# A minibinder against a helical surface of an EAL domain

The starting design is a 66-residue minibinder that lays two helices against an EAL domain-containing protein from Pseudomonadota, a putative class I c-di-GMP-specific phosphodiesterase. All structures and binding outcomes here are computational predictions, not assay results.

Target sequence: MTVRFEELTLHYQPQYFADGSRMAAVEALLRVLKPTPRLMRPGDVLAHFSDPADAERLDYWVFRRACADAVAWPGLTVSINLSADRFRDPVLVDRLVAICDEVGIGHDRVEIEIVESAYIGDFDAALATIERLRAVGFRIALDDFGTGYSSLSYLLRLPVDKLKIDKCFIDDIGSMRAVAIVQSVIALARALGLRVTAEGVETEAQRRFLKAAGCHYLQGWLFSKAVAPEEIGHLLAAERPAVPVRPPA

Starting binder: SPLLDFARTNLEGLKAGGADPAVAEFFIHVFTELRDFKAKTPEERAAYDEYIREAKEVLERIRRAQ

Co-folded model of the target and the binder:
């Protein structure tokens, strides 16, 4: 292994309520602390951790670091990407619980993001893993939704809590086809009782459209890029008024 | 049912719009999956079957207009 954990960090991209008023969650994203020609992007990191044991260590390092950072942000959900290989690990749930207990974060503050490859090939095993994760208090989000009809079958059959609508649909929202599909996917998710986050929001027009379509949370450069953990604290502090002015709900 | 309401609302939108055939194909697939995995009663299944039929009629209409 030619990459050390000292060369890695996590940045966090805020997810806001669709009205743009407040941060609701952050997504943990792997970053290189000091980029070099050898190691510029997260994809370069993953290539260096291709050995299964190294990939396992990286995945649990990411989870632990994200949970530890999130202790400083009470009230926020931290969303953490989980690889397909970890999802097949029989001790996954016990290890994630142990990490959360050690760092002192409530399980209901942790959202696990999974992609299609986590449940393709052995749907029954994936279903069982999702049920166990939810039974101990973790929330589950389906990531990268919108890339084909097979994704829909899994959305209808998996007991997840949130759907994330991929950037590629948000980028093309100017077409009548993309608008109709995005509106319908959001409406379907809501009819299933799911929360919906849309990624790649870059314009106020996109925000207004997605809010009107019923999206719950938004993520994208309109609000914030992924930032260092210290900056999350600054952004939260900037949201709180000096005098309480919000009426109770 | 919220899923039946979803299906009916989107079918009506499909019928009223100047629809892209890809949108009609999307809904045929969605309604088929809802019928197969979420219909709880024969009545619900029959409703989805009707929605599928109507969405296919819209798709055929769009294709003839091409």

Throughout, three-digit residue numbers belong to the target and all others to the binder. On helix 1, P2, L3 and F6 cover a nonpolar patch formed by A187, L188, A191 and L192, while N10 hydrogen-bonds to S184. Loop residue D20 rests against R177, and helix 2 runs from there past I181 to L152, S153, L156 and R157. Each trial mutates the best design so far, called the parent sequence.

## Helix 1 and the contacts around R177

In trial 1, P2M with V23E would bring a predicted loss of binding. P2 originally touches A191, and V23 lies against R177 and A180. The variant cannot be placed confidently. Glutamate may fit poorly beside A180 despite the nearby arginine, but its effect cannot be separated from that of P2M.

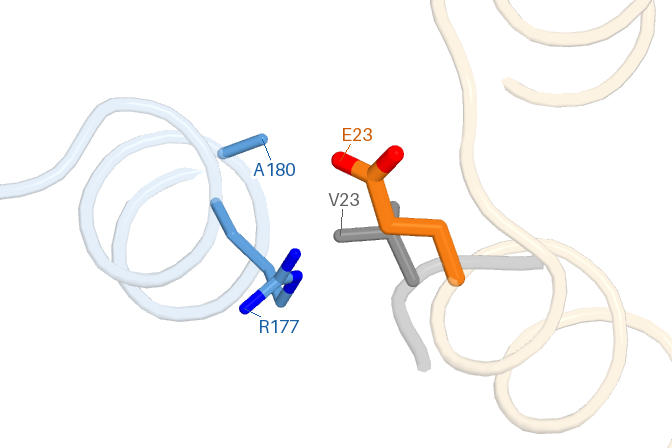
V23E beside R177 and A180, with the old side chain gray, the new one orange and target residues blue. In every panel, a dashed line is a polar contact in that particular model; only those that persist from model to model count as bonds in the text.

Trial 2's D20V/E25V variant is predicted to be a far weaker binder than the parent sequence. D20 leans on R177, whereas E25 has no steady partner, and no reliable arrangement emerges for the valines. Removing two negative charges may reduce attraction to the arginine.

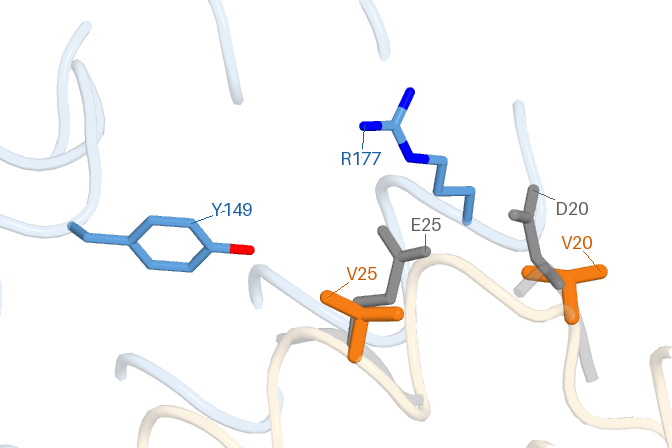
D20V and E25V with target Y149 and R177.

With L3F and N10Q in trial 3, the binder is expected to grip less well. F3 keeps leucine's contacts with A191 and L192, and Q10 still hydrogen-bonds to S184, but P2 leaves A191. The larger side chains may nudge the start of helix 1 away.

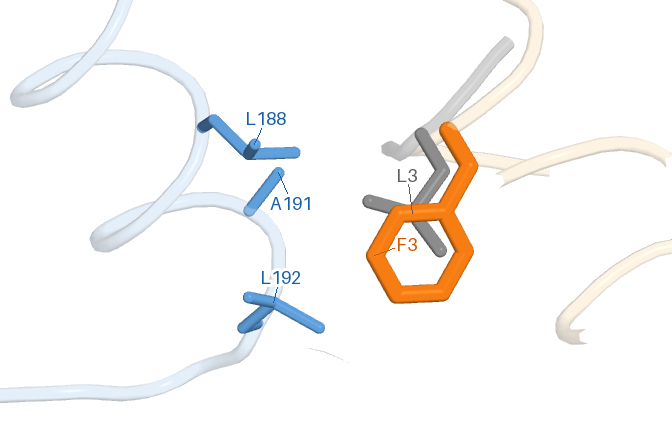
L3F with target L188, A191 and L192.

Given F6W and D20N in trial 4, the design is predicted to bind worse. F6 sits against S184, A187 and L188, and D20 against R177, but the placement of their replacements is uncertain. Tryptophan's bulk, the lost negative charge, or both could be responsible.

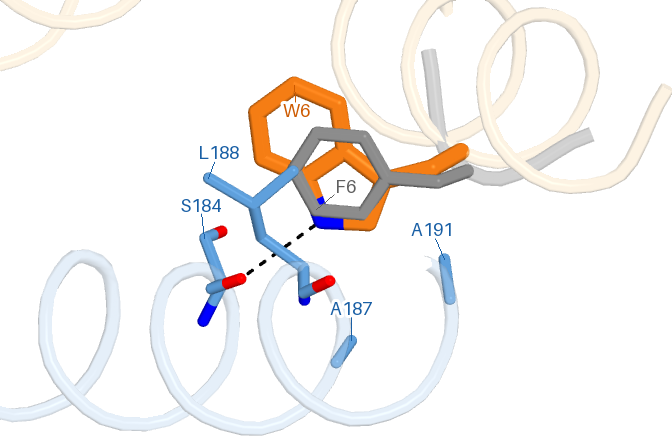
F6W with target S184, A187, L188 and A191.

Trial 5, D20P alone, is a predicted setback. Proline gives up the R177 contact. Farther away, F6 and N10 lose S184, and E33 shifts from L152 to L156. Proline restricts the backbone, so an altered loop may change how both helices sit.

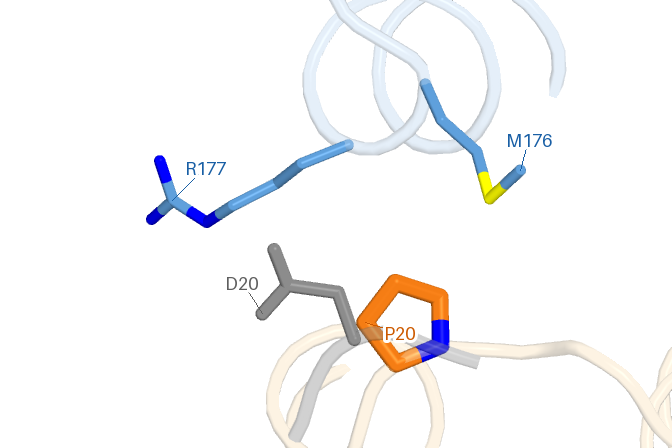
D20P with target M176 and R177.

## The surfaces around S184 and L156

With F6Y and K38R in trial 6, predicted binding improves greatly. Y6 retains the ring's packing against S184, A187 and L188 and adds hydrogen bonds to the side chain and backbone of S184. R38, like lysine, touches L156 and hydrogen-bonds to its backbone, while H29 loses L152. The tyrosine hydroxyl is a plausible source of the gain, although neither mutation is tested alone. Both enter the parent sequence.

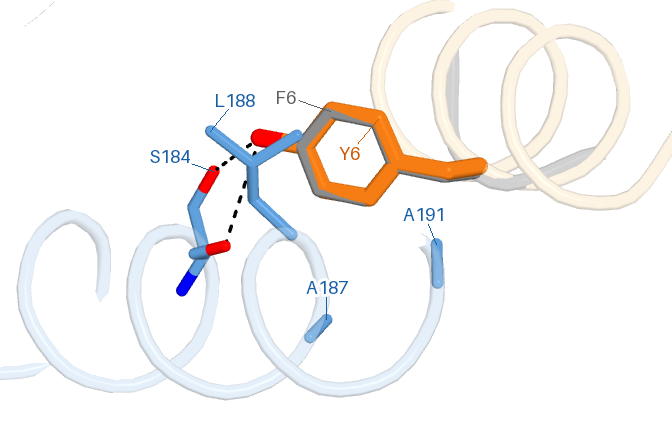
F6Y with target S184, A187, L188 and A191.

In trial 7, Y6T, A22T and L34F would cause a large loss of predicted binding. In the parent sequence, Y6 spans S184 to L188, A22 meets R177 and L34 meets L156. The variant finds no dependable position. Threonine has a hydroxyl but probably lacks the reach to replace tyrosine, and added bulk at the other sites may also matter.

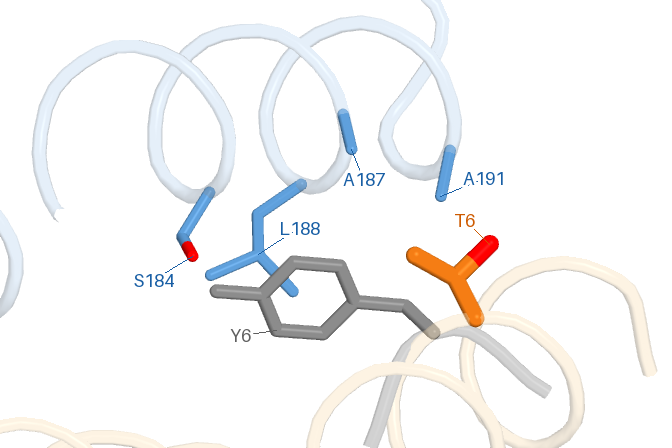
Y6T with target S184, A187, L188 and A191.

Against the parent sequence, trial 8's L3A/E33V variant is modelled as much the weaker binder. L3 covers A191 and L192, and E33 lies along L152 and S153; the new contacts cannot be assigned with confidence. Alanine may leave the nonpolar patch uncovered, and valine is generally less favorable in a helix than glutamate.

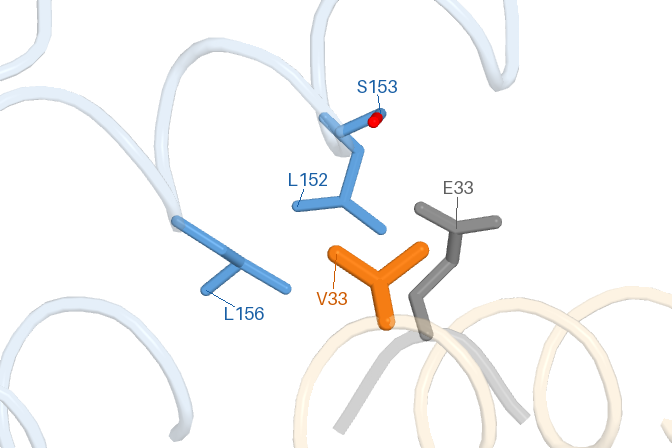
E33V with target L152, S153 and L156.

With L3V, Y6F and F37Y in trial 9, the computed grip weakens. V3 reaches A191 but not L192, which R38 now touches. F6 preserves the ring's packing without the S184 hydrogen bonds, and Y37 lies against R157 as phenylalanine does. The lost contacts suggest that the cost lies at positions 3 and 6.

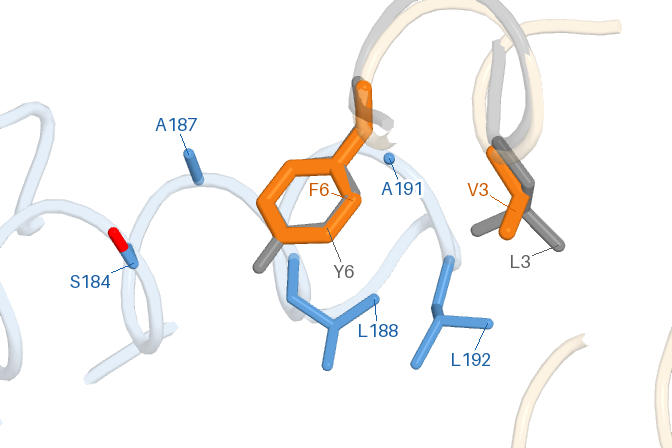
Y6F and L3V with target S184, A187, L188, A191 and L192.

If given N10A, E33W and F37N, as in trial 10, the design is expected to bind far worse. N10 only grazes S184 in the parent sequence, while E33 meets L152 and S153 and F37 meets R157. How the variant sits is unresolved. Tryptophan may crowd its site, and asparagine offers the arginine less surface than a ring.

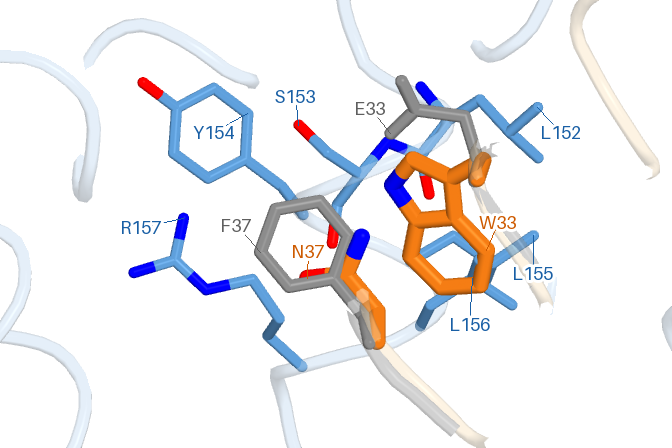
E33W and F37N, laid onto the earlier design's pose, with target L152, S153, Y154, L155, L156 and R157.

Trial 11, combining N10H, E33L and F37Y, is a predicted improvement. H10 settles against S184, L33 reaches L156 as well as L152 and S153, and Y37 stays on R157. Meanwhile, Y6 stops packing against S184 and V30 leaves L152. Leucine plausibly suits a site between two target leucines better than charged glutamate does, but no single mutation can take the credit. All three are carried forward.

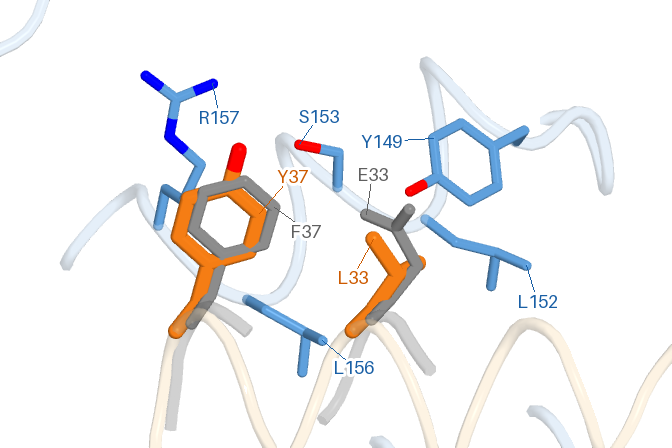
E33L and F37Y with target Y149, L152, S153, L156 and R157.

With L3P, Y6F and L33Q in trial 12, predicted binding worsens sharply. P3 only brushes A191 and L192, F6 lacks the hydrogen bond to the S184 backbone, and H10 also loses S184. Q33 keeps leucine's partners, while V30 gains L152 and L34 gains L188. The losses cluster on helix 1, suggesting that it is less well seated.

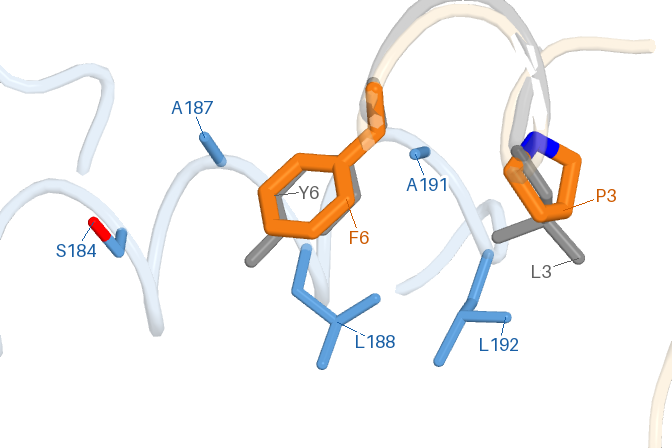
Y6F and L3P with target S184, A187, L188, A191 and L192.

In trial 13, Y6F, H10Q and L33Q would leave predicted binding about the same, so the parent sequence stands. F6 touches S184 without a hydrogen bond, but Q10 supplies one. Q33 retains only L152, V30 gains that residue, and F26 loses L152 and V185. Since Y6F and L33Q also occur in trial 12, the milder outcome here may reflect keeping L3, compensation by Q10, or both.

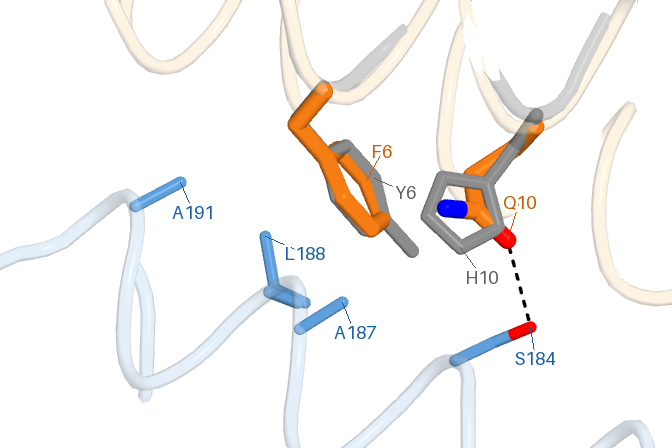
Y6F and H10Q with target S184, A187, L188 and A191.

Trial 14's F27H variant is predicted to be a stronger binder than the parent sequence, and replaces it. Histidine preserves phenylalanine's packing against S184 and adds a hydrogen bond to it, although Y6 loses its bond to the S184 backbone. This gain belongs to a single mutation, probably because a polar ring is a better partner for the serine hydroxyl.

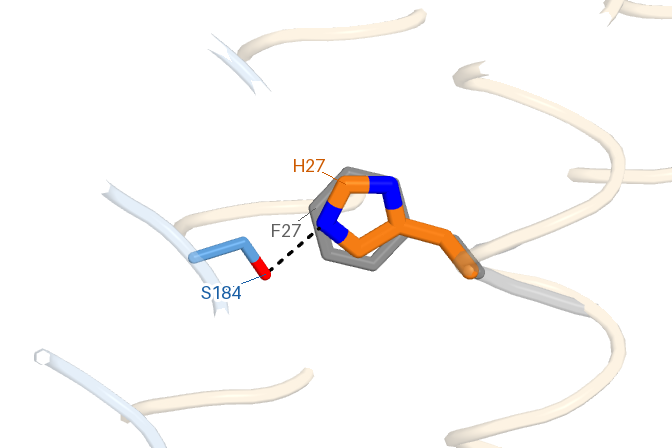
F27H with target S184.

## The edges at R177 and A191

With A22G, Y51F and E54Q in trial 15, the modelled grip is about the same, and the mutations are not kept. Lacking alanine's methyl group, G22 scarcely reaches R177, which suggests that this contact contributes little. Positions 51 and 54, on helix 3, have no steady target contact before or after.

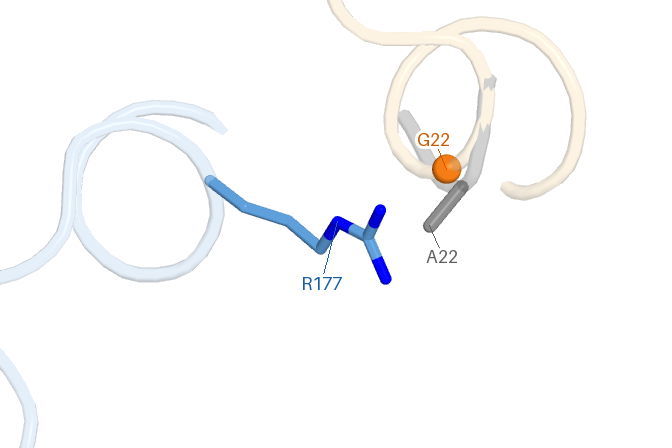
A22G with target R177.

Given P2I and L3A in trial 16, the design is predicted to bind worse. I2 keeps proline's contact with A191, but A3 loses L192 and only skims A191. F26 gains Y149. As in the other trials that shorten residue 3, reduced coverage of the nonpolar patch is a reasonable explanation, though P2I may contribute.

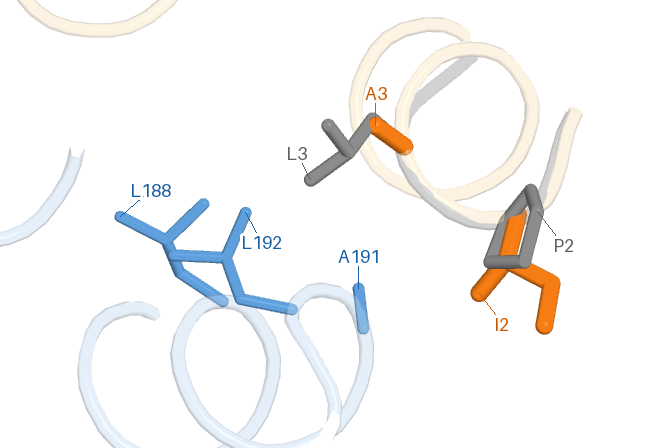
L3A and P2I with target L188, A191 and L192.

## The whole interface

The best design comes from trial 14 and is predicted to bind far better than the start, with a confidently modelled interface. It carries F6Y, N10H, F27H, E33L, F37Y and K38R.

Final binder: SPLLDYARTHLEGLKAGGADPAVAEFHIHVFTLLRDYRAKTPEERAAYDEYIREAKEVLERIRRAQ

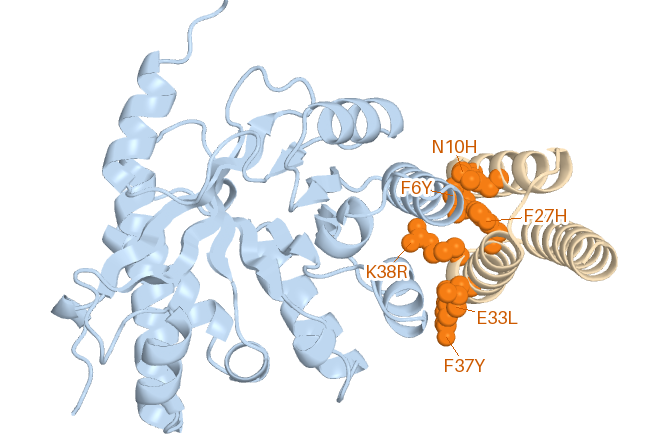
The final complex, with the target pale blue, the binder pale orange and side chains that differ from the start as orange spheres.

The predictions favor polar rings around target S184, flanked by nonpolar packing. In the final model, Y6 and H27 hydrogen-bond to the serine and H10 rests against it, with the clearest evidence of benefit for H27. Around them, L3 covers A191 and L192, F26 meets L152, I181 and V185, and V30, L33 and L34 together cover L152, L156 and L188. At the edges, the favored design keeps an acidic D20 in a salt bridge with R177, an aromatic residue 37 against R157, and a long basic residue 38 bonded to the L156 backbone.

The predictions disfavor proline at position 20. With less certainty, because the mutations come in combinations, they also argue against replacing L3, removing the charge of D20, or introducing threonine or tryptophan at 6, glutamate at 23, valine or tryptophan at 33, or asparagine at 37.